The target is the bacterial tRNA threonylcarbamoyladenosine biosynthesis protein TsaE.

Target sequence: MIVLVTRARKMNHRHELRTRITMRPFSAVTRSALQTRSWGRKLGRLLKGGEIIGLSGELGSGKTCFVRGMAEGLEVGKEAWIRSPSFTLINEYHGRLPFYHIDLYRVESRRELEELNLLEYLFADGVSAIEWFEHLPAEMVDEYLHIDFEYADGNRREMTFAAHGSRYDGIIKGLRVKGIKG

Starting minibinder sequence: MMSREEFRETLRRALRNELRRYRRRRAARGGGGSAEEDAEDAAEFLRGLRSILRAHLAYFIRMFLRDRDDQ

The two are predicted to dock like this:
């Protein structure tokens, strides 16, 4: 009986691979908004300036909750109320670094996007957190940390962190250390 | 819509920010990085410059050049 296990699984991996992913993605499952916020806090503590954090996922999947955690890890003052910037499209905060919370949900056209002067925020020396990241044209950024938020069973959420650029590899490594520390 | 002067200043700031980040990275190594670390830092700096120039060139072409006859 010859069992030759030469599988064509390369086709599935080829379709699932993101271009320019430089390190194995990291996944975490949360069971509450508090846990999701704690992961945001852990990421925020690792940031040094110049990072672009792209957040993708359906409405209610945890993106804004995670951003609140990031603001905490960046030491934005407690009196600051982090909300998705649906009208202004961009909210600016100040902690140990400038923090730009960008929400592209309502952006309907390439021209509208370009009129937002995103170049100033994308290449600033602070941190940009971009909700609805899939609305950003791919040519506007080359390197970023991508976080995909998915519903899981029950009240659980799954976050998958992918480094697009080796400058984000250290952040992935930092996130893997001991999970979240409440 | 950015004026040409505003665009120029935005590009200048982006380049300055990238250079500042590179310098901070070098300082954090205390000037004693390995040859591999030096090469990695230089590569990251050059990729950052490429990203800045690519995005700003695309904007310049779209906003100042491609529409000049159709506006």
């Amino acid at each position: 009986m010859i069992v030759l296990v030469t599988r064509a699984r390369k086709m599935n991996h080829r379709h699932e691979l993101r271009t320019r992913i430089t390190m194995r993605p990291f996944s975490a499952v949360t069971r509450s908004a508090l846990q999701t916020r704690s992961w945001g806090r852990k990421l925020g503590r690792l940031l040094k300036g110049g990072e672009i954090i792209g957040l993708s996922g359906e409405l209610g999947s945890g993106k804004t909750c995670f951003v609140r955690g990031m603001a905490e890890g960046l030491e934005v003052g407690k009196e600051a109320w982090i909300r998705s910037p649906s009208f202004t499209l961009i909210n600016e905060y100040h902690g140990r670094l400038p923090f730009y919370h960008i929400d592209l949900y309502r952006v309907e056209s390439r021209r509208e996007l370009e009129e937002l002067n995103l170049l100033e925020y994308l290449f600033a020396d602070g941190v940009s957190a971009i909700e609805w990241f899939e609305h950003l044209p791919a040519e506007m950024v080359d390197e970023y940390l991508h976080i995909d938020f998915e519903y899981a069973d029950g009240n659980r959420r799954e976050m998958t962190f992918a480094a697009h650029g080796s400058r984000y590899d250290g952040i992935i490594k930092g996130l893997r250390v001991k999970g979240i520390k409440g | 819509m950015m004026s040409r002067e505003e665009f120029r200043e935005t590009l200048r700031r982006a380049l300055r920010n990238e250079l500042r980040r590179y310098r901070r990275r070098r300082a954090a190594r205390g000037g004693g990085g390995s040859a591999e670390e030096d090469a990695e830092d230089a590569a990251e700096f050059l990729r950052g410059l490429r990203s800045i120039l690519r995005a700003h060139l695309a904007y310049f072409i779209r906003m100042f050049l491609r529409d000049r006859d159709d506006q």

Every structure and binding outcome described here comes from computational prediction rather than measurement.

The binder sequence containing R50->E/R54->K is predicted to bind about as tightly as the starting design. Both positions lie on helix 2. R50 only grazes target D142, and glutamate there makes no lasting contact. Lysine at 54 gives up the arginine's packing against target E139 but keeps the salt bridge to target D142, which suggests that a positive charge is enough here. The starting design remains the running best.

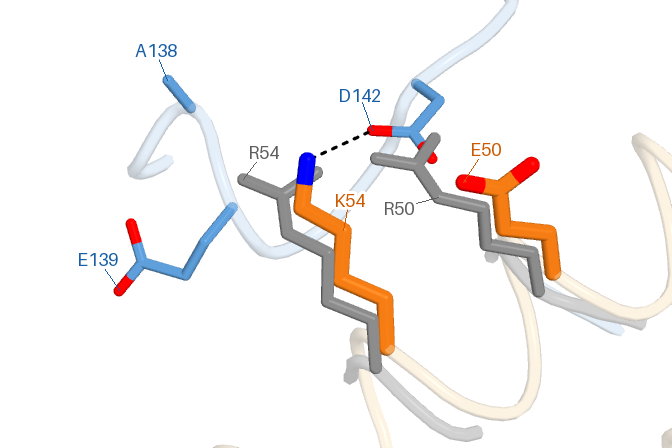
R54->K and R50->E beside target A138, E139 and D142, with old side chains in gray, new ones in orange and target residues in blue. Only one of the repeated predictions is pictured each time, with dashes for its possible hydrogen bonds; the text follows the consensus of the predictions, so the two can differ.

The R20->M/R21->Q/R54->L variant is predicted to bind far worse. On helix 1, R20 brushes target D125 and R21 sits near the like-charged target R167, while R54 pairs with target D142. Without these arginines, the binder cannot be placed reliably. Removing positive charge opposite an acidic surface is a plausible cause, though no single mutation can be blamed. None is kept.

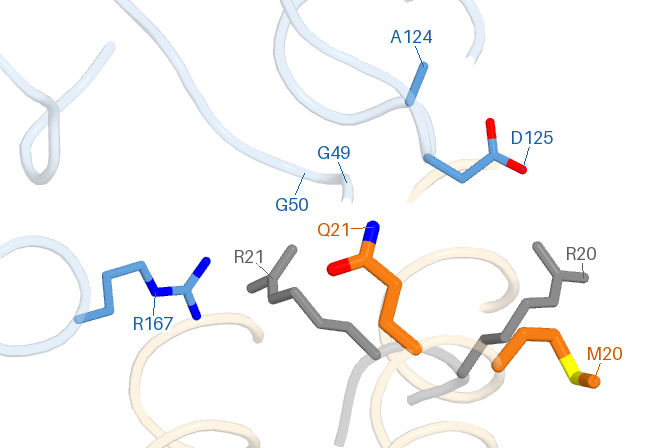
R21->Q and R20->M with target G49, G50, A124, D125 and R167.

M1->S/R47->G strengthens predicted binding. At the binder's N-terminus, serine lightly touches target E114 and E115, where methionine had no stable partner. On helix 2, glycine gives up R47's salt bridge to target E143 and hydrogen bond to target S166. Elsewhere, binder E18 gains a salt bridge to target R167. A small adjustment of the interface may outweigh the losses, but the local contacts do not explain the gain. Both mutations enter the running best.

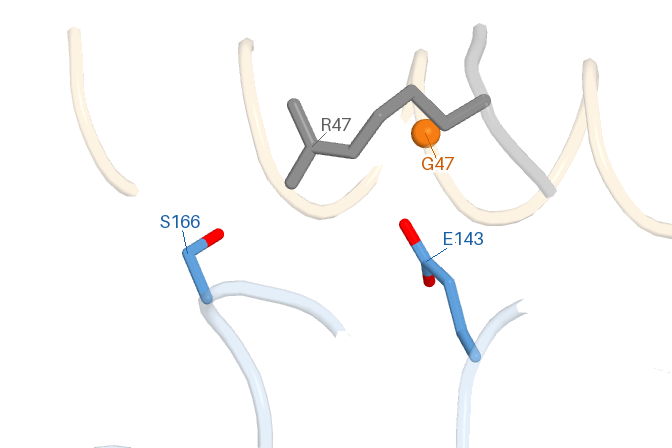
R47->G beside target E143 and S166.

As a result of L11->F/R68->D, predicted affinity is neither clearly gained nor lost. Position 11 on helix 1 and position 68 in the C-terminal loop have no persistent target contact before or after. Binder S51 gains packing against target E143, while A55 loses target M140 and R62 loses its salt bridge to target E139, apparently with little net effect. The running best stays as it is.

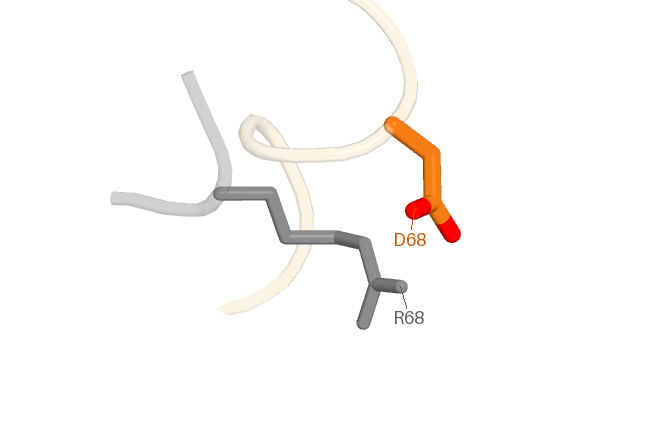
R68->D, with the old binder laid onto the new pose and no target residue close enough to draw.

For R50->K/H56->E, the predicted binding outlook is strongly negative. In the running best, R50 forms salt bridges with target D142 and E143, and H56, also on helix 2, rests against target L119 and F123. The variant has no dependable bound arrangement. Lysine preserves the charge at 50, so the likelier cause is glutamate at 56, since burying a carboxylate against nonpolar side chains is costly. Both mutations are dropped.

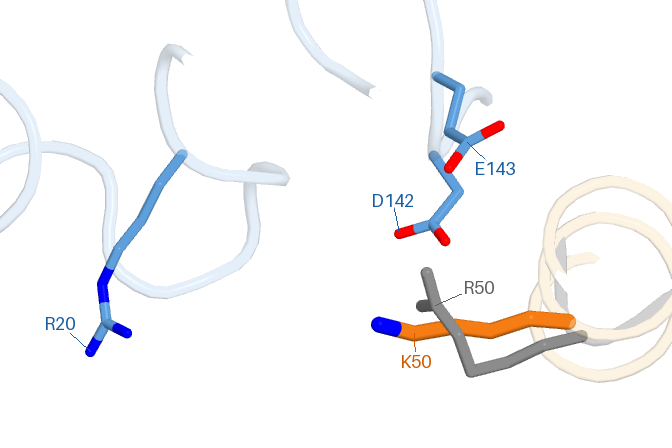
R50->K with the target's R20, D142 and E143.

The sequence containing L11->F/E44->I/H56->F is predicted to bind more tightly. F11 still makes no lasting contact. On helix 2, isoleucine at 44 keeps the glutamate's packing against target R167 and adds target S166. Phenylalanine at 56 meets target L119 and F123 as histidine did, but with a wholly nonpolar ring that probably suits them better. Binder S51 gains target E143, while T10, A14 and A55 lose their packing on target L119, F123 and M140, respectively. Positions 44 and 56 are the likely contributors, though neither is tested alone. All three mutations join the running best.

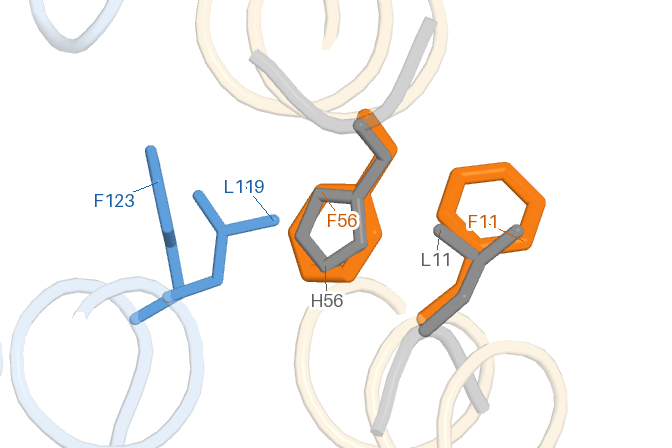
H56->F and L11->F with target L119 and F123.

The A43->H/A55->W variant is predicted to bind far worse. Both alanines are on helix 2, where A43 only skims target S166 but A55 sits directly against target F123. With the larger side chains, no convincing complex emerges. An alanine in close packing often marks a spot with little spare room, so crowding by tryptophan is a reasonable inference, although the histidine may contribute. The running best is unchanged.

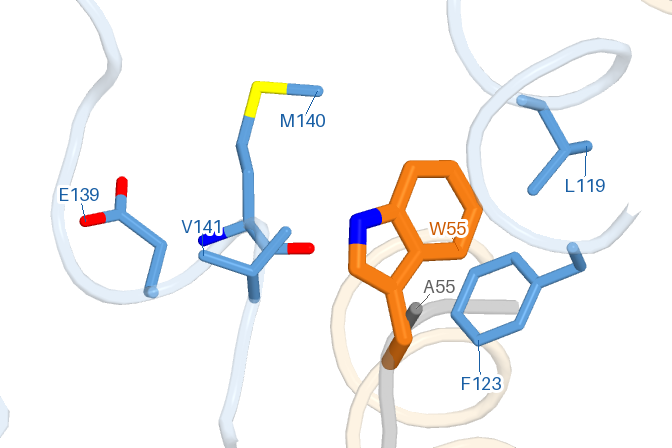
A55->W among target L119, F123, E139, M140 and V141.

L57->A/F60->Y leaves predicted binding essentially unchanged. Neither helix 2 position engages the target steadily with either side chain. Successive residues in a helix point about 100 degrees apart, which may explain why 57 can shrink harmlessly right beside the interface residue F56. The mutations are not carried forward.

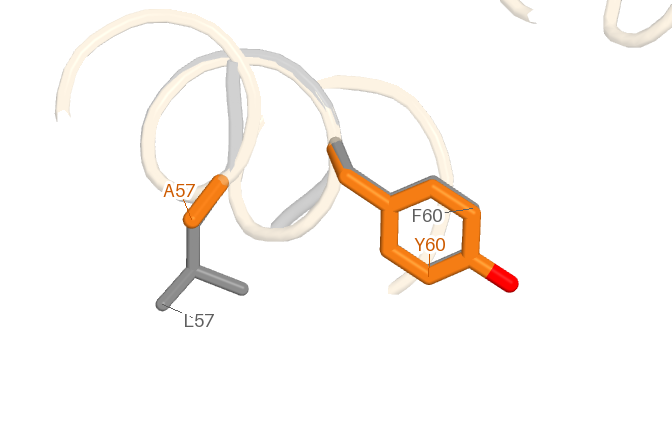
L57->A and F60->Y, with no target residue near enough to draw.

With L53->Y/L57->A, predicted affinity again stays about level. Like 57, position 53 lies on helix 2 without a lasting target partner, and the larger tyrosine finds none. Adding an aromatic ring seems to offer little where it does not engage the target. The running best stands.

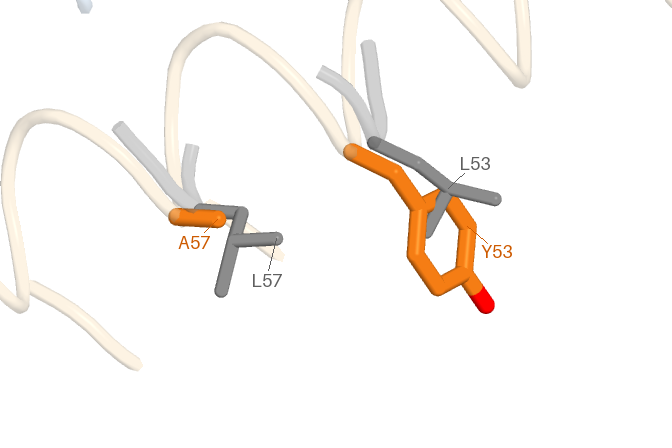
L57->A and L53->Y, with no target residue in drawing range.

The predicted binding outlook for G48->Y/Y59->W/M63->N is strongly negative. Along helix 2, G48 lies just within reach of target E143 and R167, Y59 leans on target L119, and M63 contacts target E114. The mutated binder has no well-defined placement. Tyrosine may not fit where glycine allowed a close approach, but the bulkier ring at 59 and the shorter, polar side chain at 63 could also matter. All three are discarded.

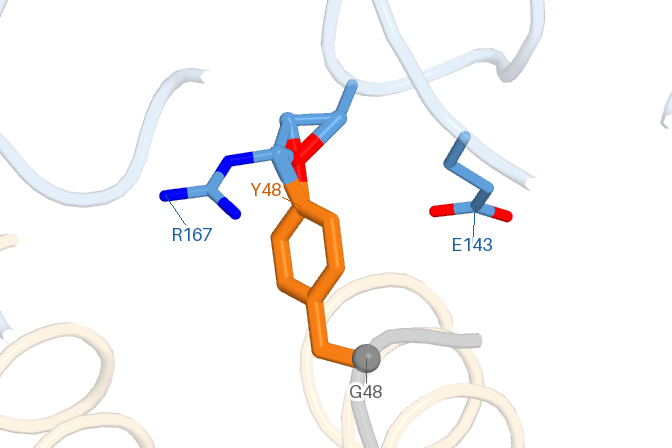
G48->Y beside target E143 and R167.

The sequence containing A35->P/L53->Y is predicted to bind with much the same tightness. Neither position holds a target contact before or after. Proline usually disrupts a helix, but position 35 is near the start of helix 2, where its missing backbone hydrogen bond donor probably matters little. Neither mutation is retained.

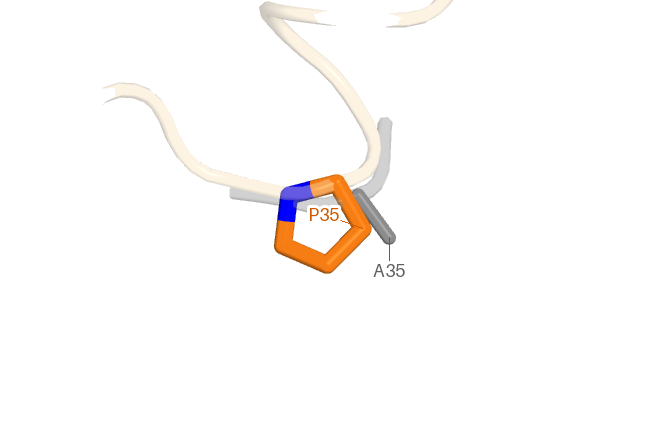
A35->P, with no target residue close enough to show.

The R21->Y/Y59->L variant is predicted to bind worse. In the running best, R21 lies against target G50 and forms a salt bridge with target D125. Tyrosine loses both and instead packs against target R167. Leucine at 59 keeps target L119 and adds target E112, E115 and L116. Elsewhere, helix 1 gains contacts with target L116 and E120, while binder M2 and S51 lose packing on target L119 and E143. The lost salt bridge at 21 may outweigh the gains, though the two mutations are not separated. The running best keeps R21 and Y59.

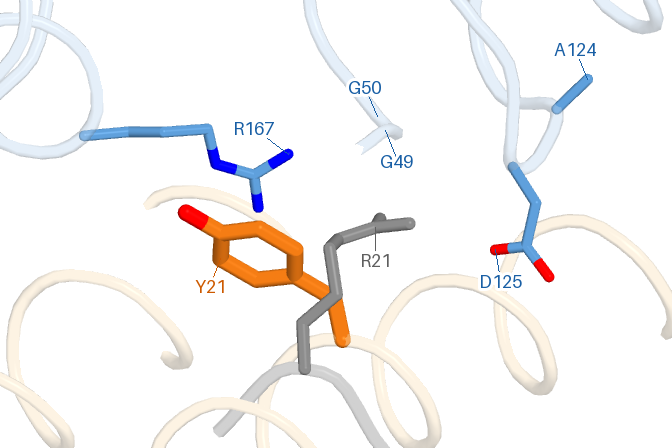
R21->Y with target G49, G50, A124, D125 and R167.

R8->N/L53->Y/M63->F leaves predicted binding about the same. Position 8 on helix 1 and position 53 remain without stable contacts. Phenylalanine at 63 trades target E114 for the nonpolar target L116. Binder F7 also reaches that leucine, R13 pairs with target E120, and Y59 meets target E115. Against this, M2 loses target L119 and R62 loses its salt bridge to target E114. The exchanges appear to cancel, and the variant is set aside.

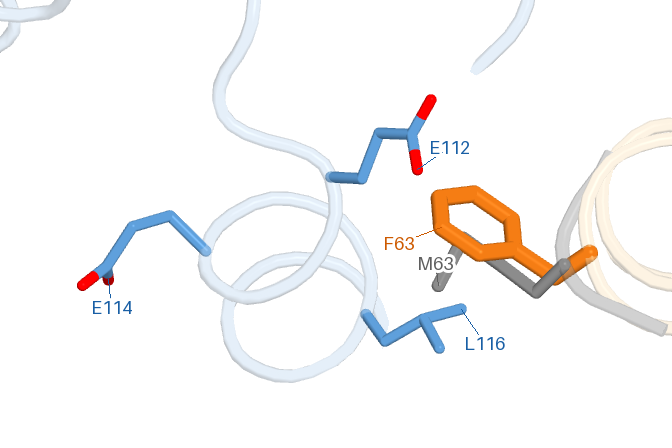
M63->F near target E112, E114 and L116.

As a result of E18->N/R50->M/S51->R, much predicted affinity is lost. Asparagine at 18 on helix 1 forfeits the salt bridge to target R167 and lies against target F123, while methionine at 50 loses a faint contact with target E143. S51 hydrogen bonds to target D142 and rests on target E143. Arginine in its place pairs with that aspartate and reaches target L119, E139 and M140, but the binder now sits in a different pose. The long side chain or the lost charge pair may have displaced a better overall fit. The running best is retained.

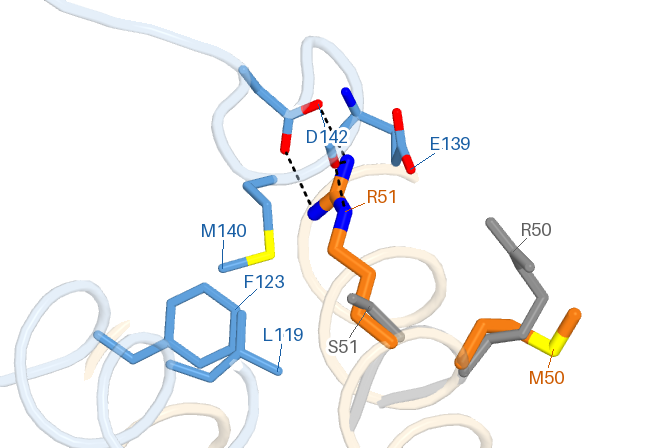
S51->R and R50->M with target L119, F123, E139, M140 and D142, the old binder laid onto the new pose.

For Y59->V/R62->M, the predicted binding outlook is neutral. Valine keeps target L119 and adds target E115, so an aromatic ring at 59 seems dispensable. Methionine at 62 on helix 2 still contacts target R110, shedding both a like-charge repulsion with it and a salt bridge to target E114, effects that may offset each other. Helix 1 gains contacts with target L116 and E120, while binder M2 and M63 lose target L119 and E114. Neither mutation is adopted.

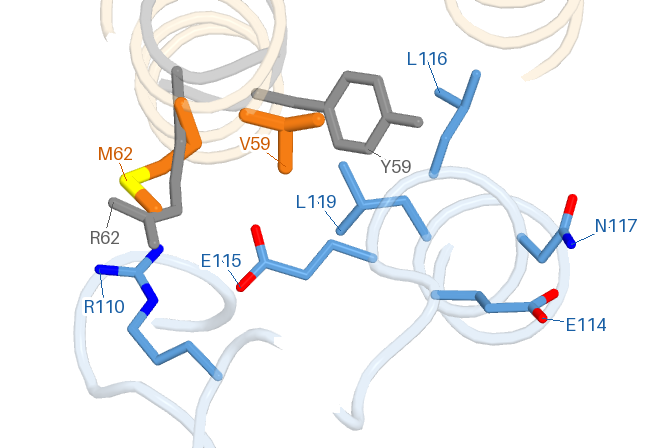
R62->M and Y59->V with target R110, E114, E115, L116, N117 and L119.

The best design overall carries M1->S/L11->F/E44->I/R47->G/H56->F and is predicted to bind far better than the starting design, with a confidently modelled interface.

Final sequence: SMSREEFRETFRRALRNELRRYRRRRAARGGGGSAEEDAEDAAIFLGGLRSILRAFLAYFIRMFLRDRDDQ

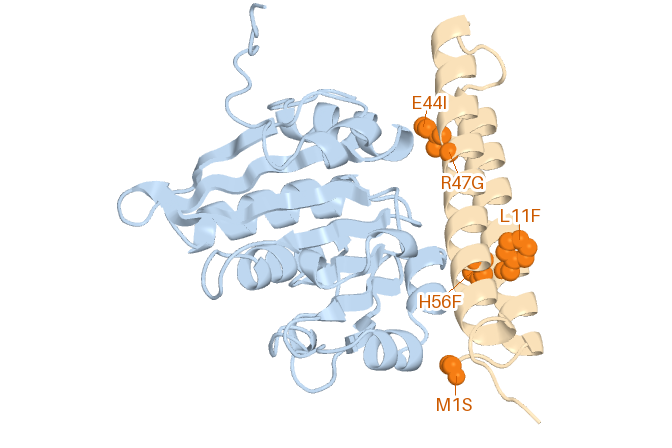
The whole final complex, with the target in pale blue, the binder in pale orange and the side chains that differ from the start as orange spheres.

The predictions favor a binder that covers target L119 and F123 with a nonpolar face of helix 2: isoleucine at 52, a small residue at 55, phenylalanine at 56 and a hydrophobic side chain, not necessarily aromatic, at 59. Isoleucine at 44 extends the packing to target S166 and R167. Around this patch they favor complementary charges, with binder E18 facing target R167, R21 facing target D125, and arginine or lysine at 54 facing target D142, to which binder S51 also hydrogen bonds. Binder positions 62 and 63 tolerate some exchange of contacts, and the mutations tried at 8, 35, 53, 57, 60 and 68 make little difference.

Because the mutations come in groups, what to avoid is inferred. The predictions disfavor a negative charge at binder position 56, bulky side chains at 48, 51 and 55, and removal of the charges at 18, 21 and 54.